# Minibinder variants against a polymerase beta nucleotidyltransferase domain

The target is a polymerase beta nucleotidyltransferase domain-containing protein from unclassified Acidobacteriota.

Target sequence: MRTAGLAIKRAVARCLAGRREIQAAYIFGSVAADRARPDSDVDIAVLVDRRVRPARMLTYRLGLMADLGSALRRSDVEVVILNEASPLLAHRVLSQGQLVLERSASARVRFQVDTARRYFDLIPMFEAQIRSFKKSARGVRAVG

Starting binder: SEAEREAHKKSLRKWLPHILKELVDIFKRVDEEDAEDDAGMSEEELEEEYQIIIASIRVMMMQLIEEQGENYPGSELEAMILEVIDRVSQ

Predicted starting complex, target first:
């Protein structure tokens, strides 16, 4: 476990600890994979409860970015709200990210199960779409 | 507001490479399953297939973003997606 990555995880956890709406938080991307370069972003994902209303999500996310940027002394912090993330992004965070805060294990597990179901439902659809695009393009070429 | 729209665009540019990576992995899976169908293709046919892949990925990324309820002008969204695809392809 890299010392720099551990320091970032601890700082994120401390910064978010007082936010009761956050049920779980992760770091992901190159920092989580220990491949961070000096110009790498710090990618953070949060799962929030209903105290954060859908209409306020942008303002909430920007506030988190500002607080985390201040706490980490960095301007390259990015935050995703997992509640609104596509199943592809959410699955990537859950499978490759590192959990740095857990306030509710039941909320986290429920989200993880739901994300896995949505993700695996999408895979056959995308595979079929890819094959359909290939078939249509080959049909046009053969006719022409 | 305009400031809020720009923050959304910046955030989207950060997430798109992760989504692209997942879609590329799905496409590689399909290619592996269909390898026999692709045997004997010329360089021209392979290039055409690559362009179809790029177009397919673009459409799927737009669909995923639209499902998130974000309302972008289609041309701005497409430009961001093509920019990400080009960057990852380097």
């Amino acid at each position: 476990m890299r010392t720099a990555g551990l320091a970032i995880k601890r700082a994120v956890a401390r910064c978010l600890a007082g936010r009761r709406e956050i049920q779980a938080a992760y770091i992901f991307g190159s920092v989580a994979a220990d491949r961070a370069r000096p110009d790498s972003d710090v990618d953070i994902a949060v799962l929030v409860d209903r105290r954060v209303r859908p209409a306020r999500m942008l303002t909430y996310r920007l506030g988190l970015m500002a607080d985390l940027g201040s706490a980490l002394r960095r301007s390259d912090v990015e935050v995703v709200i997992l509640n609104e993330a596509s199943p592809l992004l959410a699955h990537r965070v859950l499978s490759q990210g590192q959990l740095v805060l857990e306030r509710s294990a039941s909320a986290r597990v429920r989200f993880q199960v739901d994300t896995a179901r949505r993700y695996f439902d999408l895979i056959p659809m995308f595979e079929a779409q890819i094959r359909s695009f290939k078939k249509s393009a080959r049909g046009v070429r053969a006719v022409g | 507001s305009e400031a809020e729209r720009e923050a959304h665009k910046k955030s989207l540019r950060k997430w798109l490479p992760h989504i692209l990576k997942e879609l590329v992995d799905i496409f590689k899976r399909v290619d592996e399953e269909d390898a026999e169908d692709d045997a004997g293709m010329s360089e021209e046919e392979l290039e055409e297939e690559y362009q179809i892949i790029i177009a397919s990925i673009r459409v799927m990324m737009m669909q995923l973003i639209e499902e998130q309820g974000e309302n972008y002008p289609g041309s701005e969204l497409e430009a961001m997606i093509l920019e990400v695809i080009d960057r990852v392809s380097q």

All structures and outcomes here are computed predictions, plausible but untested by experiment.

## Contacts from target Glu127 to Arg141

Predicted affinity for the variant with glutamate in place of binder Asp37 and alanine in place of Ser56 goes up. On helix 1, the longer Glu37 forms a salt bridge to target Arg138, which aspartate only brushes. On helix 2, Ala56 keeps serine's contact with target Phe133. Either mutation may contribute, and both enter the reference, the best design so far and the parent of each new variant.

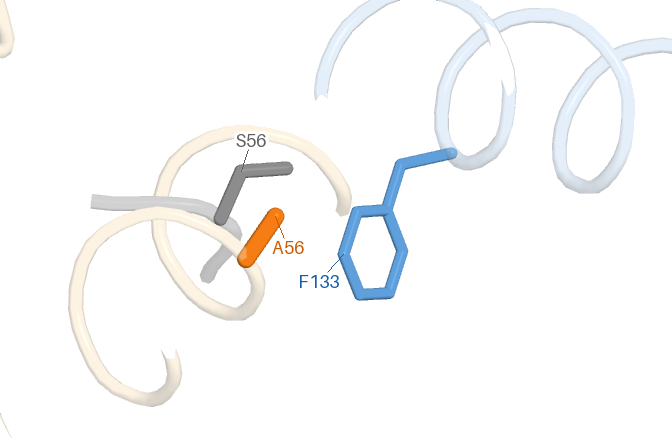
Alanine (orange) in place of binder Ser56 (gray), with target Phe133 (blue). These views use one predicted model apiece and draw its polar contacts as dashes; the description keeps to bonds found in a majority of the models.

With the reference as the baseline, glutamine in place of binder Met41 plus methionine in place of Ile52 lowers predicted affinity. Loop residue Met41 hardly meets the target, whereas Ile52 on helix 2 rests against target Phe133 and Ala137. The variant has no reliable placement, so disturbed packing is only a guess.

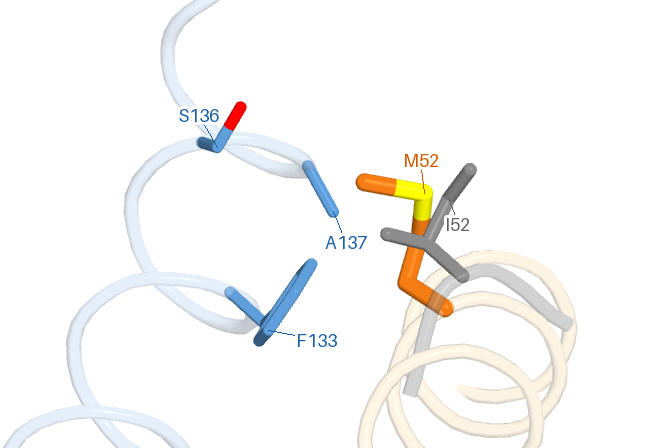
Methionine in place of binder Ile52, with target Phe133, Ser136 and Ala137.

The model says valine in place of binder Arg29 with glycine in place of Glu45 weakens the interface. Valine cannot supply arginine's salt bridge to target Glu127. Glycine removes a side chain lying against target Arg141 and may loosen helix 2. The resulting contacts are uncertain.

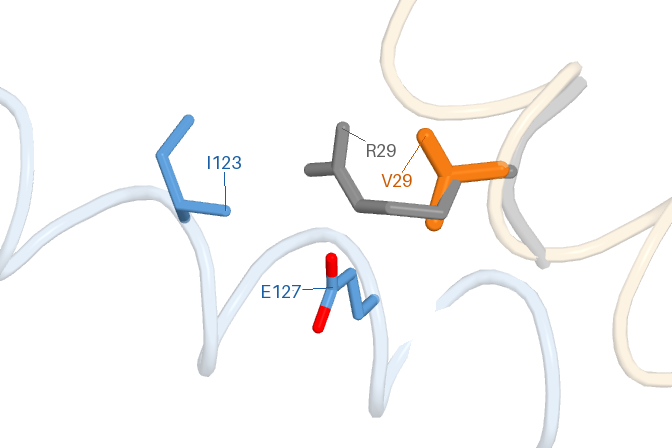
Valine in place of binder Arg29, with target Ile123 and Glu127.

## Along binder helix 1 and the neighboring helix

Glutamate in place of Ser11, histidine in place of Lys14, phenylalanine in place of Trp15 and leucine in place of Ile53 render the binder neither more nor less potent in predicted binding. Glu11 gains a salt bridge to target Arg61, while His14 trades bridges to target Asp41 and Asp43 for a hydrogen bond to Asp43. Phe15 covers the same largely hydrophobic patch as tryptophan, and Leu53 loses contact with target Lys134. Gains and losses may cancel, and the reference stands.

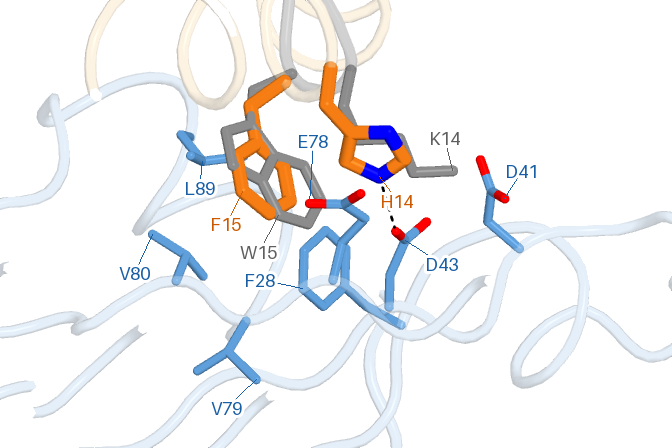
Phenylalanine in place of binder Trp15 and histidine in place of Lys14, with target Phe28, Asp41, Asp43, Val80 and Leu89.

Introduce threonine in place of binder Asp38 and glutamine in place of Ile53, and predicted binding improves. Thr38 gives up salt bridges to target Lys134 and Arg138, and Gln53 only grazes Lys134. Binder Phe27 and Ile52 now meet that lysine and Ala55 reaches target Phe133, although binder Asp34 loses its bridge to the lysine. These mixed changes do not clearly explain the gain. Both mutations are kept.

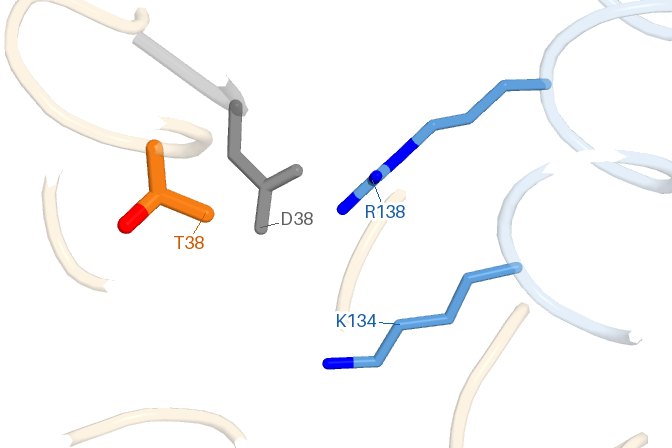
Threonine in place of binder Asp38, with target Lys134 and Arg138.

In simulations of the complex, the variant with arginine in place of binder Trp15 and lysine in place of Asp25 is predicted to bind more favorably than the reference. Arg15 retains contact with target Leu89 but loses Val80, and Lys25 puts a positive charge near target Arg92. Neither looks helpful locally. The benefit may be indirect, since binder His18 gains a hydrogen bond to target Asp43 and binder Met60 reaches target Gln129. Both mutations carry forward.

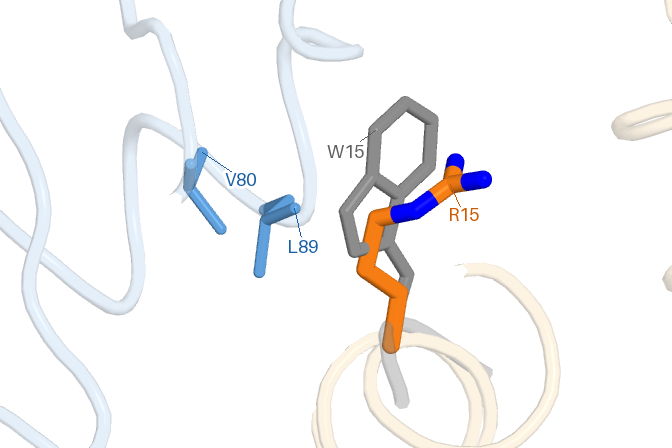
Arginine in place of binder Trp15, with target Val80 and Leu89.

Predicted affinity for the variant with valine in place of binder Ile26 and serine in place of Ala56 stays about the same. Position 26 shifts from target Ile123 and Phe126 to Ile130, perhaps an even hydrophobic exchange, while Ser56 still meets target Phe133. Neither mutation is kept.

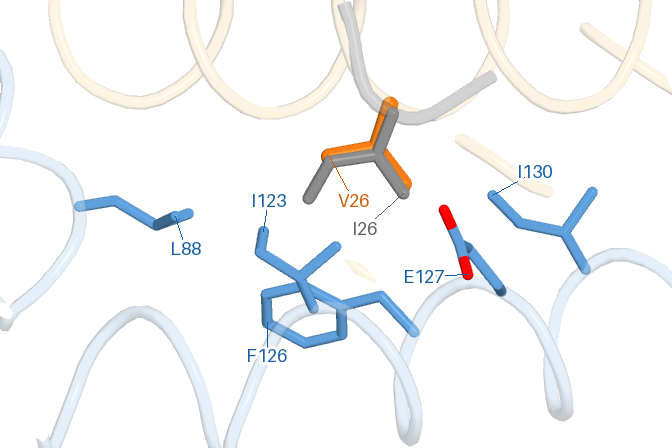
Valine in place of binder Ile26, with target Ile123, Phe126 and Ile130.

## Around target Leu88 and Arg92

Against the reference, leucine in place of binder Glu22 plus glutamine in place of Asp34 sharply lowers predicted affinity. Both original acids sit on helix 1, where Glu22 lies against target Leu88 and pairs with Arg92, and Asp34 pairs with target Arg131. Neutral replacements cannot make these salt bridges, a plausible cause, though the model cannot place this variant with confidence.

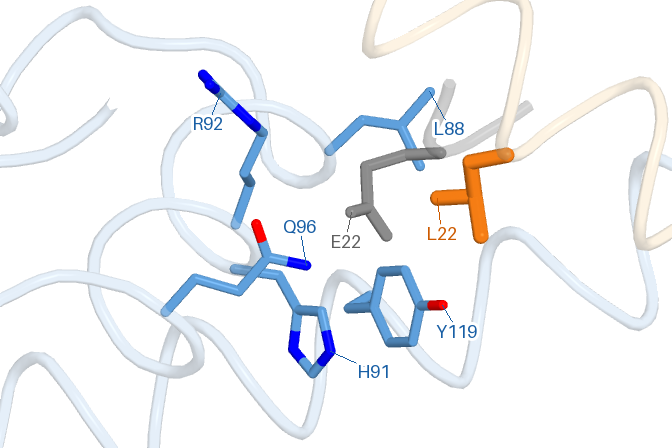
Leucine in place of binder Glu22, with target Leu88, Arg92 and Tyr119.

The model says methionine in place of binder Arg15, tyrosine in place of His18, glutamate in place of Ala39 and alanine in place of Met60 together weaken the interface. Met15 spreads onto target Phe28, Glu78 and Val80, but Tyr18 loses histidine's hydrogen bond to target Arg92. Ala60 still meets target Phe126 but falls short of Gln129 and Ile130, and loop position 39 remains out of contact. The losses may outweigh the added packing.

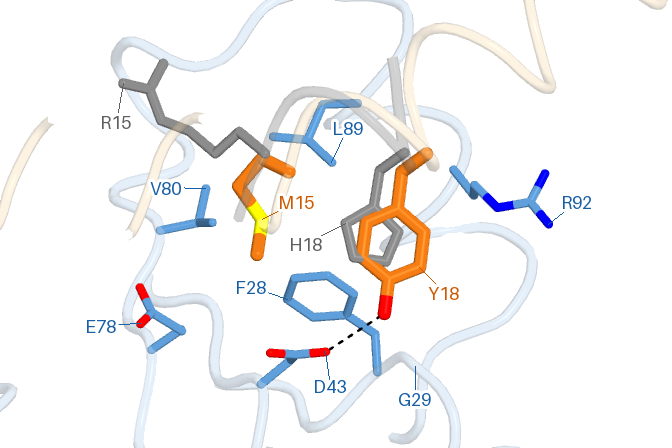
Tyrosine in place of binder His18 and methionine in place of Arg15, with target Phe28, Asp43, Val80, Leu89 and Arg92.

Aspartate in place of Glu22 and phenylalanine in place of Gln68 render the binder far less potent in predicted binding. No dependable complex emerges. Aspartate keeps the charge but may be too short to pair well with target Arg92. Alternatively, a ring on helix 2 may fit poorly where glutamine meets target Ser86.

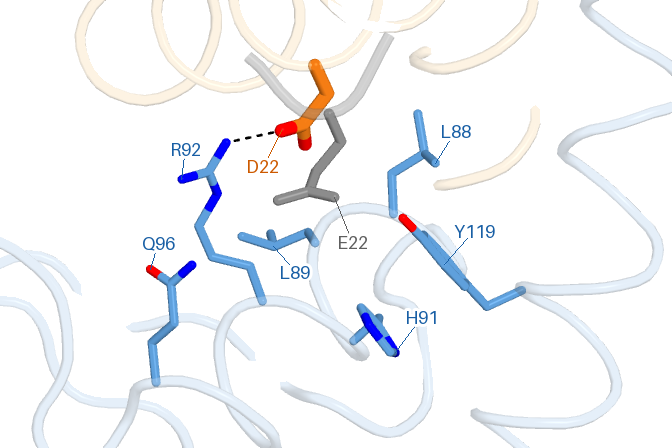
Aspartate in place of binder Glu22, with target Leu88, Arg92 and Tyr119.

## The target helix around Phe133

Introduce arginine in place of binder Glu22 and valine in place of Ile52, and predicted binding declines steeply. Arg22 would face target Arg92 with a like charge, and the smaller Val52 offers less surface to target Phe133, Lys134 and Ala137. Both explanations are inferred from the reference, since the variant's position is unresolved.

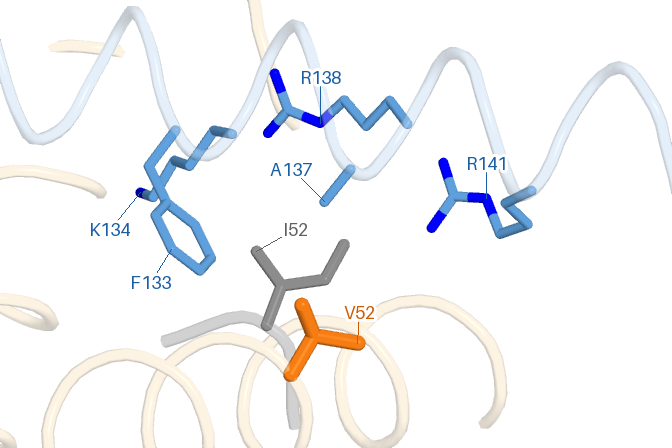
Valine in place of binder Ile52, overlaid on the reference pose, with target Phe133, Lys134 and Ala137.

In simulations, the variant with methionine in place of binder Val30, valine in place of Asp34, leucine in place of Val59 and arginine in place of Met60 is predicted to bind far less favorably than the reference. Its docking is uncertain. Val34 cannot bridge to target Arg131, and Arg60 would bring charge against hydrophobic target Phe126 and Ile130. The larger Met30 and Leu59 might also crowd target Ile130 and Phe133, respectively.

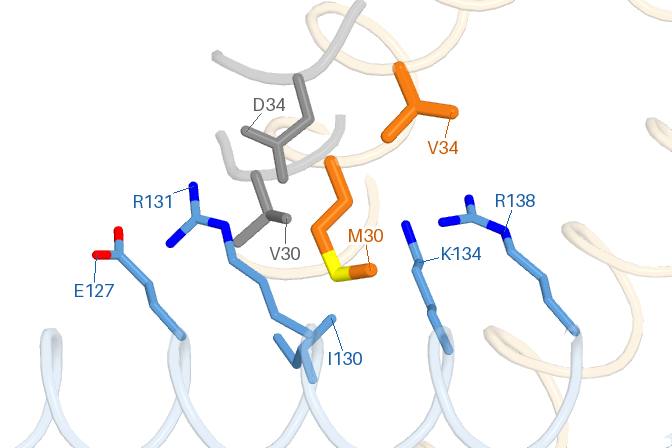
Methionine in place of binder Val30 and valine in place of Asp34, overlaid on the reference pose, with target Glu127, Ile130 and Arg131.

Predicted affinity for the variant with methionine in place of binder Ala56 and alanine in place of Val59 goes down. Met56 reaches target Ile130 as well as Phe133, but Ala59 loses valine's contact with that ring. Elsewhere, binder His18 loses its hydrogen bond to target Asp43. Moving bulk one turn along helix 2 may spoil the fit.

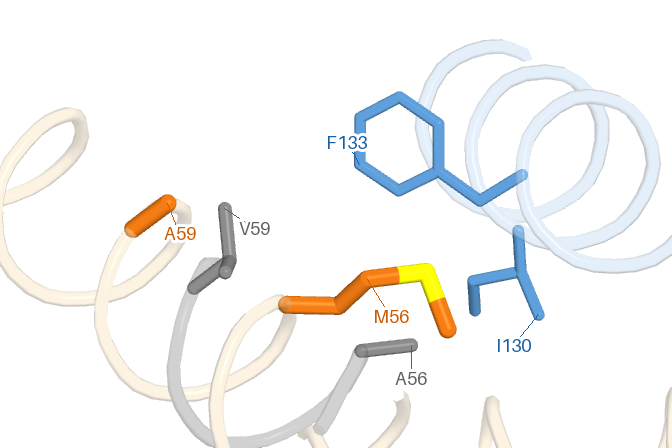
Methionine in place of binder Ala56 and alanine in place of Val59, with target Ile130 and Phe133.

## From the target's acidic strands to Phe126 and Ile130

With the reference as the baseline, tyrosine in place of binder Lys14, methionine in place of Ile19, phenylalanine in place of Leu64 and glutamate in place of Arg87 raise predicted affinity. On helix 1, Tyr14 exchanges a salt bridge to target Asp41 for packing and a hydrogen bond with Asp43. Met19 settles against target Leu88 and Leu89, which isoleucine only skims. On helix 2, Phe64 keeps target Leu88 and Phe126 and adds Ser86 and Leu122. Position 87, on helix 3, makes no lasting contact either way. Fuller hydrophobic packing is a likely contributor, though no mutation is isolated. All four join the reference.

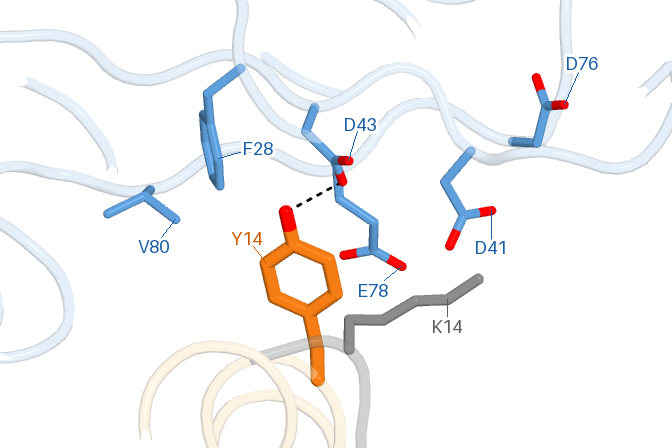
Tyrosine in place of binder Lys14, with target Asp41, Asp43 and Glu78.

The model says aspartate in place of binder Glu22, lysine in place of Phe27, isoleucine in place of Val30 and threonine in place of Glu49 greatly weaken the interface. Without a trustworthy placement, only the old contacts offer clues. Shortening Glu22 endangers its bonds to target Arg92 and Tyr119. Lys27 brings charge, and Ile30 extra bulk, beside target Ile130, while Thr49 forfeits salt bridges to target Arg138 and Arg141.

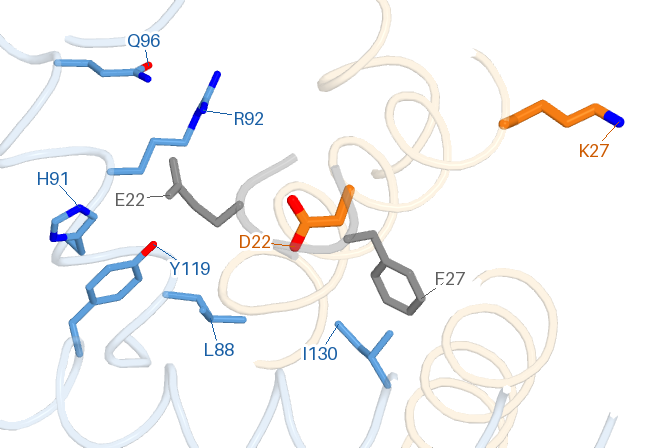
Aspartate in place of binder Glu22 and lysine in place of Phe27, overlaid on the reference pose, with target Arg92, Tyr119 and Ile130.

Glutamine in place of Asp31 and asparagine in place of Phe64 render the binder much less potent in modelled binding. Neither new side chain holds a stable contact. Position 31 loses its salt bridge to target Lys134, and small, polar Asn64 leaves target Ser86, Leu88, Leu122 and Phe126. Either loss could account for the drop.

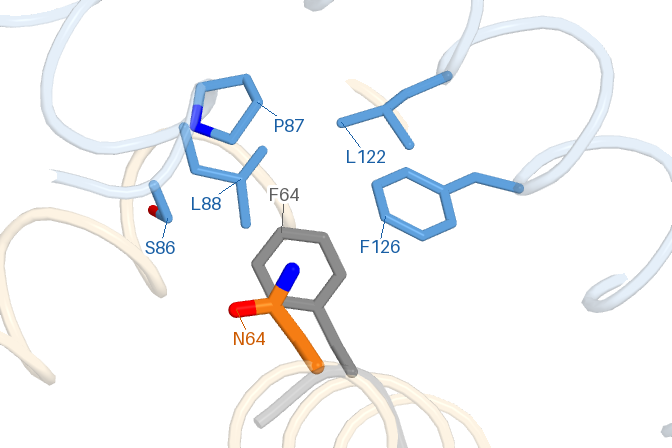
Asparagine in place of binder Phe64, with target Ser86, Leu88, Leu122 and Phe126.

Introduce tyrosine in place of binder Glu4 and aspartate in place of Val30, and the result is a large decline in predicted binding. Tyr4, early in helix 1, still touches target Leu58. Asp30 gains salt bridges to target Arg131 and Lys134 but sits against Ile130, where stripping water from a carboxylate may cost more than the bridges return. Binder Glu22 also loses its hydrogen bond to target Tyr119.

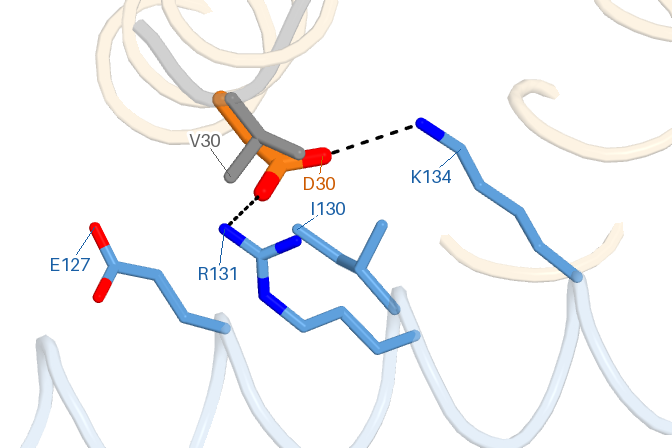
Aspartate in place of binder Val30, with target Ile130, Arg131 and Lys134.

In simulations, the variant with isoleucine in place of binder Tyr14 and valine in place of Thr38 is predicted to bind much less favorably than the reference. Ile14 retains target Glu78 but loses both packing and the hydrogen bond with Asp43, and binder Phe64 slips off target Leu122. Val38 gives up only a marginal contact with target Arg138, making position 14 the likelier, though unproven, cause.

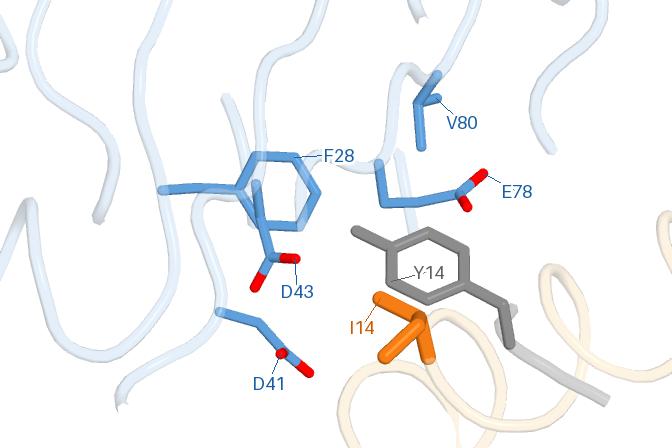
Isoleucine in place of binder Tyr14, with target Asp43 and Glu78.

Predicted affinity for the variant with leucine in place of binder Glu22 and histidine in place of Phe64 falls sharply. Leucine cannot reproduce the polar bonds to target Arg92 and Tyr119, and the smaller, more polar histidine probably suits target Leu88, Leu122 and Phe126 less well. The model offers no convincing arrangement to confirm this.

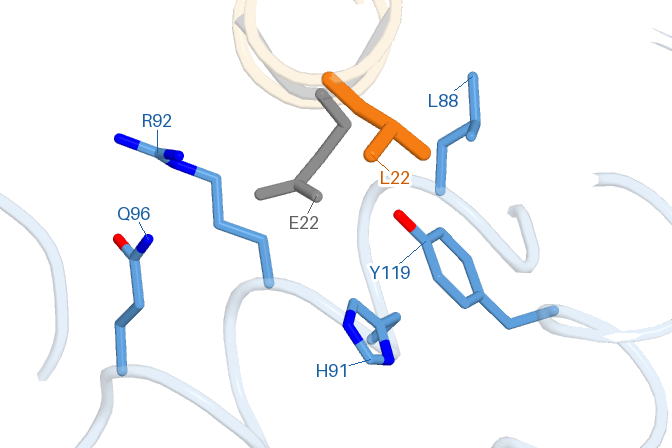
Leucine in place of binder Glu22, overlaid on the reference pose, with target Leu88, Arg92 and Tyr119.

## The whole interface

The best design overall carries Tyr14, Arg15, Met19, Lys25, Glu37, Thr38, Gln53, Ala56, Phe64 and Glu87. It is predicted to bind far better than the start, with a confidently modelled interface.

Final binder: SEAEREAHKKSLRYRLPHMLKELVKIFKRVDEEDAEETAGMSEEELEEEYQIQIAAIRVMMMQFIEEQGENYPGSELEAMILEVIDEVSQ

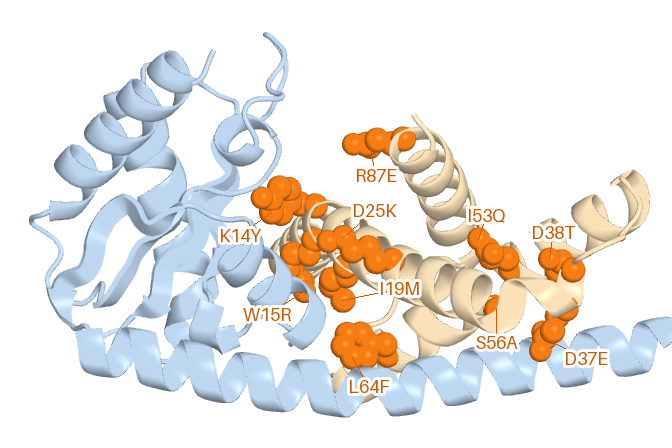
The final complex, with the target pale blue, the binder pale orange and side chains that differ from the start as orange spheres.

Because mutations come in groups, preferences at single positions remain inferences. On binder helix 1, the predictions most consistently favor Glu22, which reaches target Arg92 and Tyr119. Every variant replacing it, even with aspartate, fares far worse. They also favor a side chain at binder position 14 that can bond with the target's acidic patch, as tyrosine does with Asp43, and His18 beside target Arg92. Binder position 15 accepts either an aromatic ring or arginine.

For the hydrophobic surface, the predictions favor large nonpolar side chains, binder Met19 and Phe64, around target Leu88. Binder Phe27, Val30 and Met60 cover target Ile130, while binder Ile52, a small residue at 56 and Val59 surround target Phe133. Alongside, binder acids at 31, 34, 37 and 49 complement target Lys134, Arg131, Arg138 and Arg141, and binder Arg29 pairs with target Glu127.

The predictions argue against shortening, neutralizing or reversing binder Glu22, putting charge at 27, 30 or 60, using a smaller polar residue at 64, or placing isoleucine at 14. Salt bridges alone are a poor guide: a variant that loses them at binder position 38 improves in predicted binding, while one that gains them at 30 declines steeply.